The target was peptide deformylase from the Parcubacteria group: MSSIKTEKTKKAKILPVIIHPNPILRRLSEEILLTELKEPEFQQLLLDIEETMLKKDGAGLAAPQIGKNIRLFVLALEKKTLFCLNPQITKRSWAKAVEEEGCLSVLNKKGEIIYAPVERCRRVNFMYWDEKGEKKKIAATDMLARVIQHELDHLDGVLFIDKIVAAEK

The starting design was an 81-residue minibinder: MSEELRRAIAGFADAARRLEAVDDDDNEAESEAFRDYRRYHDAILALGYTVQPEEDENNPEKEYLVVRDRETQEVVFRMEL

Co-folded model of the target and the binder:
């Protein structure tokens, strides 16, 4: 006798955030088989990555940052969390902007987040599967586009420190 | 540029074009295009590069593939889609 309700009442956990230069952050993340959405352990992972992002006050969080090299990240958008499975950017604007970025996985010696200017595309067309296995498409701009590019880079083993530029005037 | 990288870039370009052209209602064709897109993206990444389709400066309807060194982010190759 198995109860789906038991899994739904389990409390979300705040997971340890993996810190650079841990090699987990440099691995290519693997695609998710959407049939995994039915697994209780995967559902627990979705709760935990969301709670970790929210508790750490992150704009987004990628699965490698909690030790899972799978193609998943989450975004804090308005009053909800977007769960982005197998995400892809399908179009990028020529227009770019330089803005400050930080990452929960990149700290100075005192354990504080390092911030630095990074150049990103201003607009992206973004496609993903959500936590229900439904395909979604978003045309994102400015801050949302920046966060999407930042989180997607994590899935490819790229950190924002690889892309630091000189500050804009 | 190595022949292996060149072939992977060509495969990615083909997949990107197919993905843009596919009918939203043709799930099988779309899935095949995504599978190839990911396959060649990952192959390019394994060779030490990133690949991204980007709009042309003057014509947003026109796109280029931009290949960068993964660590330095220098553009090493560029082609029209």
């Amino acid at each position: 006798m198995s109860s789906i309700k038991t899994e739904k009442t389990k409390k979300a956990k705040i997971l340890p955030v993996i810190i650079h230069p841990n090699p987990i952050l440099r691995r290519l993340s693997e695609e998710i088989l959407l049939t995994e959405l039915k697994e209780p352990e995967f559902q627990q992972l979705l709760l935990d990555i969301e709670e970790t992002m929210l508790k750490k006050d992150g704009a987004g969080l990628a699965a490698p940052q909690i030790g899972k090299n799978i193609r998943l990240f989450v975004l804090a958008l308005e009053k909800k969390t977007l769960f982005c499975l197998n995400p892809q950017i399908t179009k990028r604007s020529w227009a770019k902007a330089v803005e400050e970025e930080g990452c929960l996985s990149v700290l100075n010696k005192k354990g504080e987040i390092i911030y630095a200017p990074v150049e990103r595309c201003r607009r992206v067309n973004f496609m993903y599967w959500d936590e229900k296995g439904e395909k979604k498409k978003i045309a994102a701009t400015d801050m949302l586009a920046r966060v999407i590019q930042h989180e997607l880079d994590h899935l490819d083993g790229v950190l924002f420190i690889d892309k630091i530029v000189a500050a804009e005037k | 540029m190595s022949e292996e990288l060149r072939r992977a870039i060509a495969g990615f370009a083909d997949a990107a074009r197919r993905l843009e052209a596919v009918d939203d209602d043709d799930n099988e064709a779309e899935s095949e295009a995504f599978r190839d897109y990911r396959r060649y993206h990952d192959a390019i990444l394994a060779l030490g590069y990133t690949v991204q389709p980007e709009e042309d400066e003057n014509n947003p309807e026109k796109e280029y593939l931009v290949v960068r060194d993964r660590e330095t982010q220098e553009v090493v190759f560029r082609m029209e889609l």

The binder's second helix lay across target residues Q88, M127 and W129 and reached the target loops bearing L28 and D156. Its first strand made backbone hydrogen bonds with target R92, in a positively charged patch that included K91 and R123. Structures and effects on binding alike were computed, not measured.

Trial 1 made N27H+R38Y in the second helix. Binder N27 had no stable partner, while R38 formed a salt bridge with target E31, close to the like charge of target R71. With these mutations, binding was predicted to weaken greatly. The variant could not be placed reliably, perhaps for want of the salt bridge, though neither mutation was tested alone.

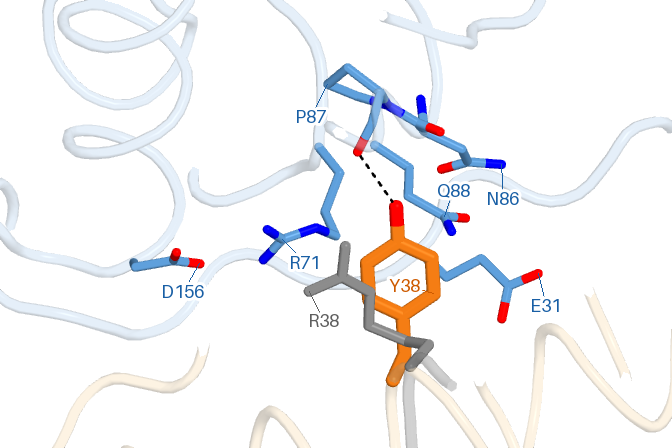
R38Y is shown near target E31, R71 and Q88, with the old side chain gray, the new one orange and target residues blue. These views use one predicted model apiece and draw its polar contacts as dashes; the description keeps to bonds found in a majority of the models.

Trial 2 applied E30R+E57F to the starting design. The binder's helical E30 had paired with target K135, and its loop residue E57 had rested against target W94. The predicted effect on binding was strongly unfavorable. No dependable complex emerged, plausibly because arginine turned an attraction to the lysine into repulsion.

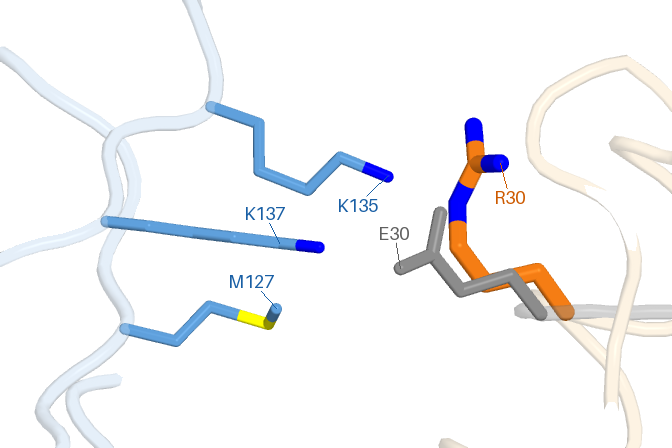
E30R is overlaid on the earlier pose, beside target M127, K135 and K137.

Trial 3 introduced S31D+H41Y in the second helix. Binder S31 had no lasting contact, and H41 hydrogen-bonded to target D156. The pair greatly strengthened predicted binding and became the running best. Binder D31 gained a salt bridge to target K135, while Y41 kept the hydrogen bond and also pressed against target Q88 and D156. The added charge pair, the larger ring or both may have helped.

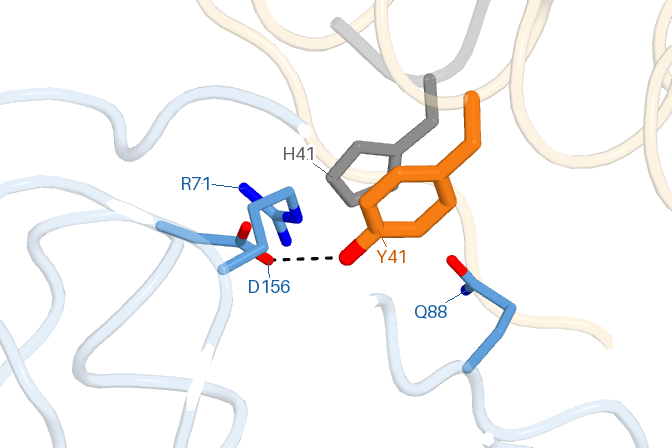
H41Y is shown with target R71, Q88 and D156.

Trial 4 added R38F+E55D to that design. Binder R38 now hydrogen-bonded to target Q88, and E55, in the first strand, formed salt bridges with target K91 and R123. Once both were replaced, binding was expected to weaken sharply. F38 lay against target E31 and Q88 without the hydrogen bond. D55 kept target R123 and bonded to the backbone of W94 but lost K91, suggesting that aspartate was too short to serve both positive partners.

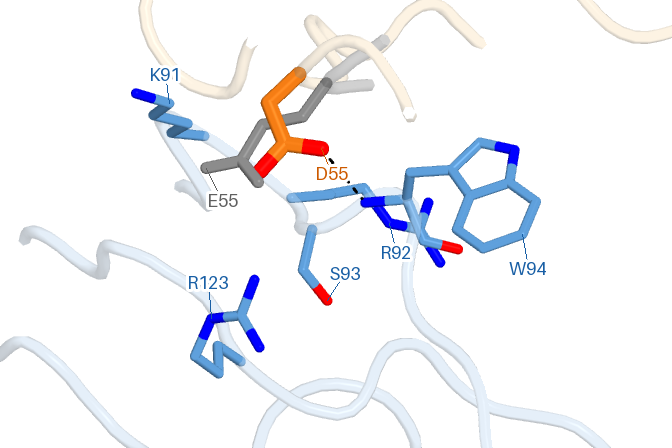
E55D is shown among target K91, R92, S93, W94 and R123.

Trial 5 tested L45I+Q52V. The binder's helical L45 had touched target L28 and D156, and its strand residue Q52 had leaned on target R92. The computed effect was highly unfavorable, and the binder's position became uncertain. Both new side chains branch next to the backbone, which may have spoiled the fit of their predecessors.

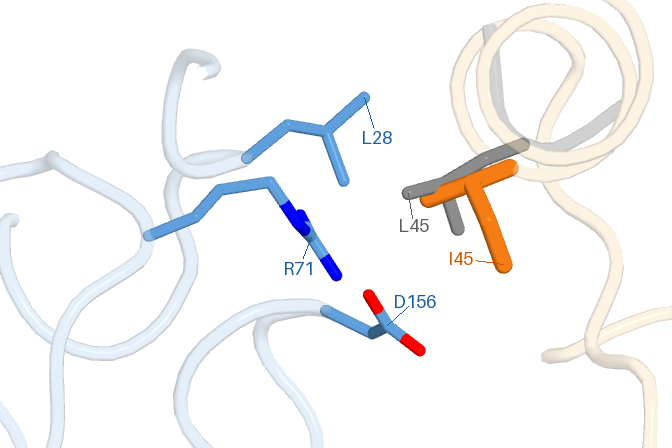
L45I is superimposed on the earlier pose, near target L28, R71 and D156.

Trial 6 combined Y41P+E55K, replacing the binder's ring against target Q88 and D156 and its acid facing target K91 and R123. The mutations severely weakened modelled binding, leaving no trustworthy pose. Proline tends to break helices, and lysine would face a positive patch, so either could have been responsible.

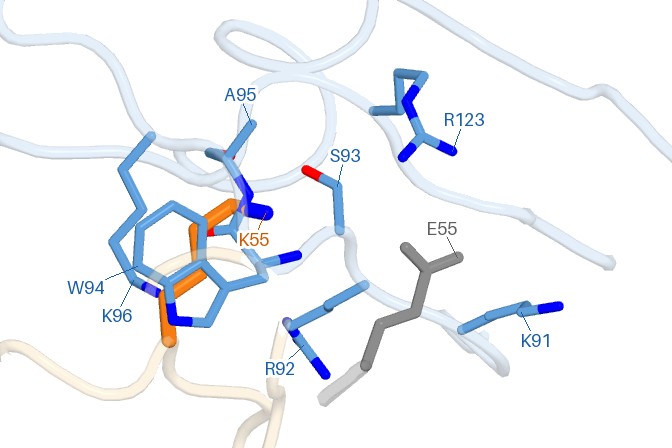
E55K is laid onto the earlier pose, with target K91, R92, K96 and R123.

Trial 7 placed D56W+E57P in a binder loop, where D56 had grazed target W94 and E57 had lain against it. With this pair, binding was predicted to fall steeply. No reliable structure was available to explain why, although a bulky ring beside a rigid proline might have reshaped the loop.

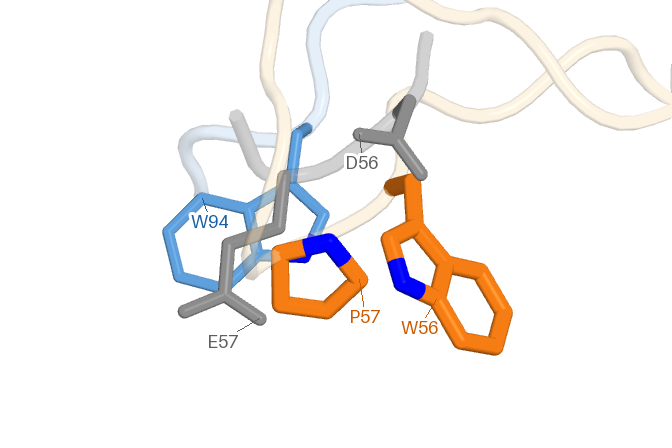
D56W+E57P is overlaid on the earlier pose, next to target W94.

Trial 8 made L19F+D42N. L19, in the binder's first helix, touched target T90 and M127, while D42, in the second, sat near the like charge of target E31. The predicted effect was favorable, and both mutations entered the running best. F19 kept the same partners, N42 hydrogen-bonded to target E31, and binder R38 regained its salt bridge to that glutamate. Relief of repulsion was a likely explanation, though it was not isolated.

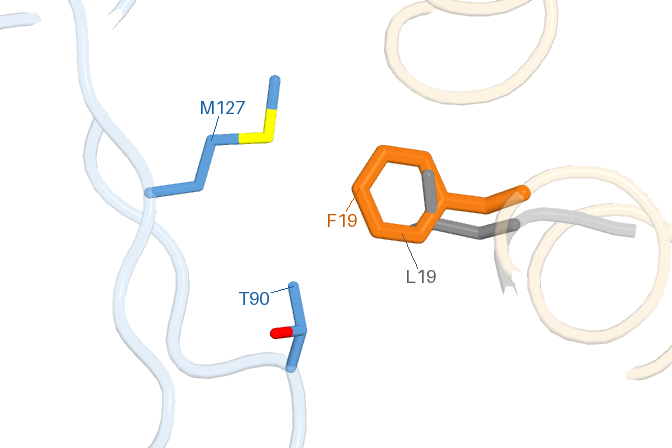
L19F is shown against target T90 and M127.

Trial 9 tried Y41I+E63Q. Binder Y41 had engaged target Q88 and D156, and E63, in the second strand, had touched target K91. The pair weakened predicted binding. Q63 kept its contact, but I41 only brushed target Q88, and binder Y37 lost its hydrogen bond to the backbone of target I89. Isoleucine probably lacked the reach and polar tip needed here.

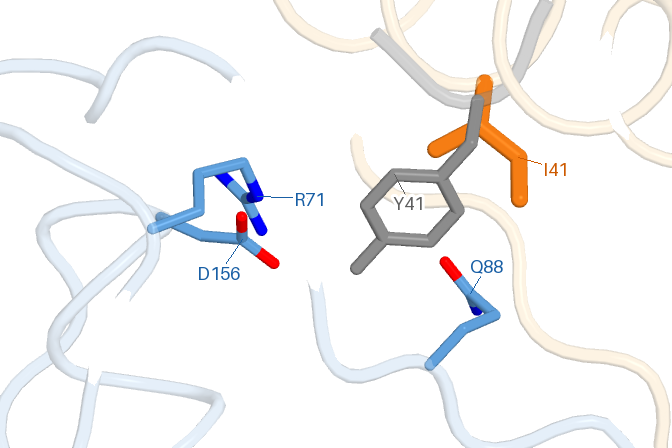
Y41I is shown beside target R71, Q88 and D156.

Trial 10 applied Y41L+Q73F, changing the same tyrosine and a binder loop glutamine that rested on target K163. With both in place, binding was expected to be far weaker. F73 touched target D162 as well as K163, but L41 lost target D156 and hardly reached Q88. This again suggested that an aliphatic side chain could not stand in for tyrosine.

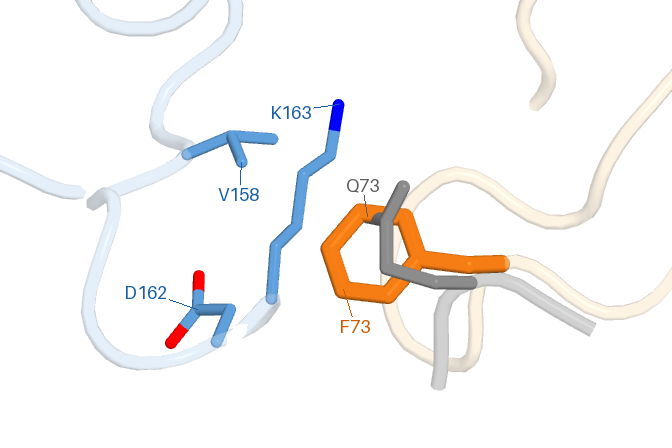
Q73F is shown with target V158, D162 and K163.

Trial 11 introduced E30A+R70Y. Binder E30 had paired with target K135 and K137, while R70, in a binder loop, had hydrogen-bonded to the target backbone at R26 and D156. The modelled effect was strongly unfavorable. The binder shifted, with A30 meeting target W129, Y70 finding no steady partner and D31 losing its salt bridge. Removing polar anchors at both ends of the site may have let it slide.

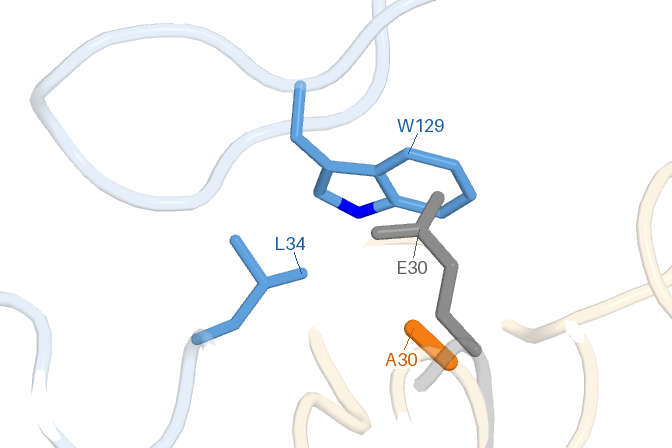
E30A is shown near target L34 and W129, with the old binder laid onto the new pose.

Trial 12 tested Q52R+E57H, at binder positions that touched target R92 and W94, respectively. The mutations greatly weakened predicted binding. Both contacts survived, and R52 gained a salt bridge to target D153, but it also lay near target R92 and K163. Repulsion from those positive neighbors may have outweighed the new attraction.

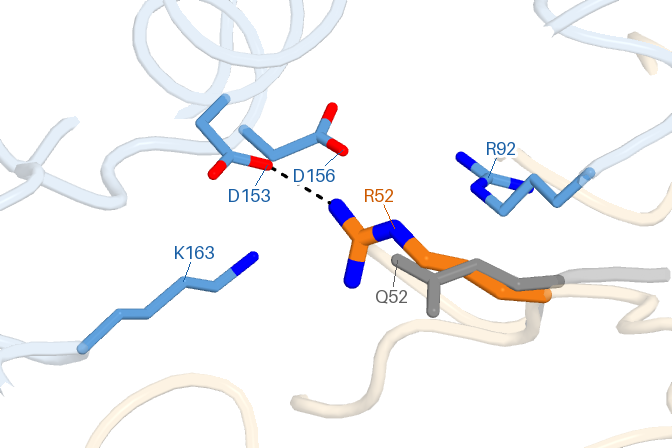
Q52R is shown among target R92, D153, D156 and K163.

Trial 13 combined N42A+R70Y. Binder N42 had hydrogen-bonded to target E31, and R70 had held the target backbone at R26 and D156. After these changes, binding was computed to drop sharply. A42 made no stable contact. Y70 this time bonded to the backbone of target D156 and G157 and touched V158, which apparently did not make up for the lost bonds to target E31 and R26.

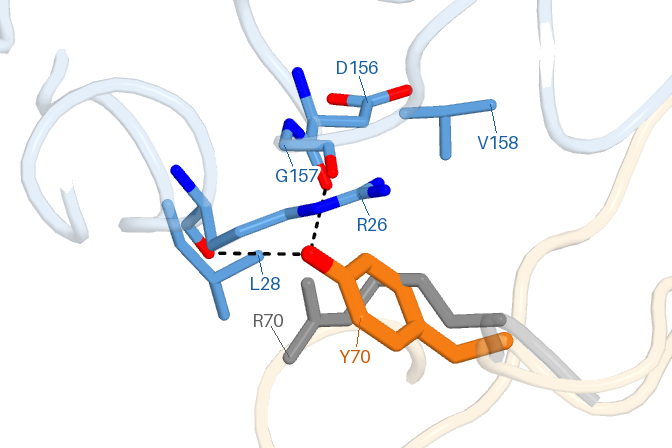
R70Y is shown with target R26, L28, D156, G157 and V158.

Trial 14 made F34N+P53Y. The binder's helical F34 had covered target Q88, M127 and W129, and its strand residue P53 had paired with the backbone of target R92. The predicted effect was very unfavorable. Y53 preserved the backbone bond, whereas N34 offered only a hydrogen bond to target Q88. Uncovering the hydrophobic methionine and tryptophan was the likelier cost.

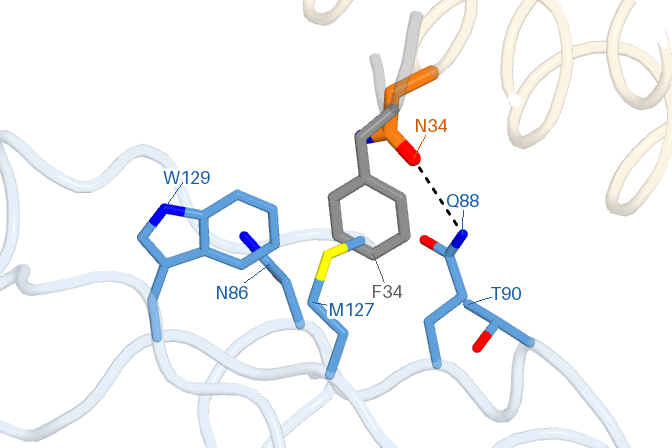
F34N is shown near target Q88, M127 and W129.

Trial 15 applied F19L+A46R. Binder F19 lay against target T90 and M127, and A46, in the second helix, just reached target L28. The pair strengthened predicted binding and became the running best. The restored L19 kept the same partners, and R46 still only skimmed target L28. Binder Q52 gained contact with target I89 and a hydrogen bond to R92, but contacts at the mutated positions did not explain the improvement.

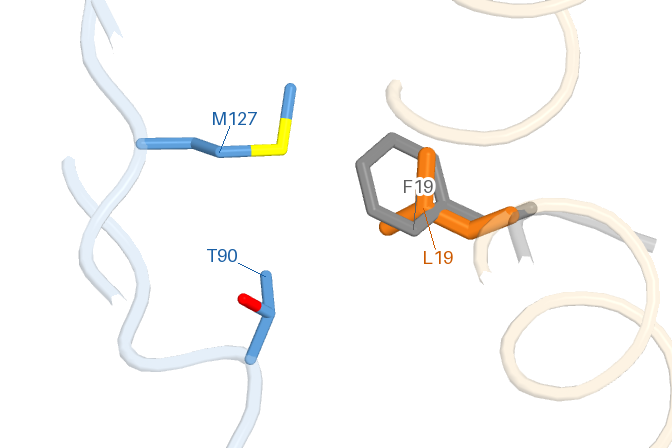
F19L is shown beside target T90 and M127.

The best design overall carried S31D+H41Y+D42N+A46R and was predicted to bind far better than the start, with a confidently modelled interface: MSEELRRAIAGFADAARRLEAVDDDDNEAEDEAFRDYRRYYNAILRLGYTVQPEEDENNPEKEYLVVRDRETQEVVFRMEL

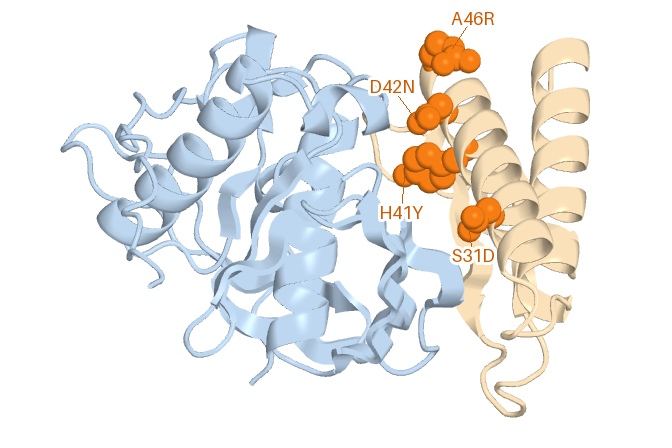
The whole final complex shows the target in pale blue and the binder in pale orange, with side chains that differ from the start as orange spheres.

Against this target, the predictions favored a binder helix with aromatic side chains at its center: F34 over target M127 and W129, Y37 along target Q88 to T90, and Y41 reaching target D156. Around them, they favored acids at binder positions 30 and 31 near target K135, arginine at 38 and a neutral amide at 42 facing target E31, and leucine at 45. Along the strand paired with target R92, they preferred a neutral Q52 and the long acid E55, with binder R70 holding the target backbone from a loop. Position 19 accommodated leucine or phenylalanine.

The predictions disfavored variants with added positive charge facing the target's lysines and arginines, an aliphatic residue at binder position 41, no ring at 34, aromatics in place of arginine at 38 or 70, or proline at 41 or 57. Because mutations always came in pairs, each single-position preference remained an inference.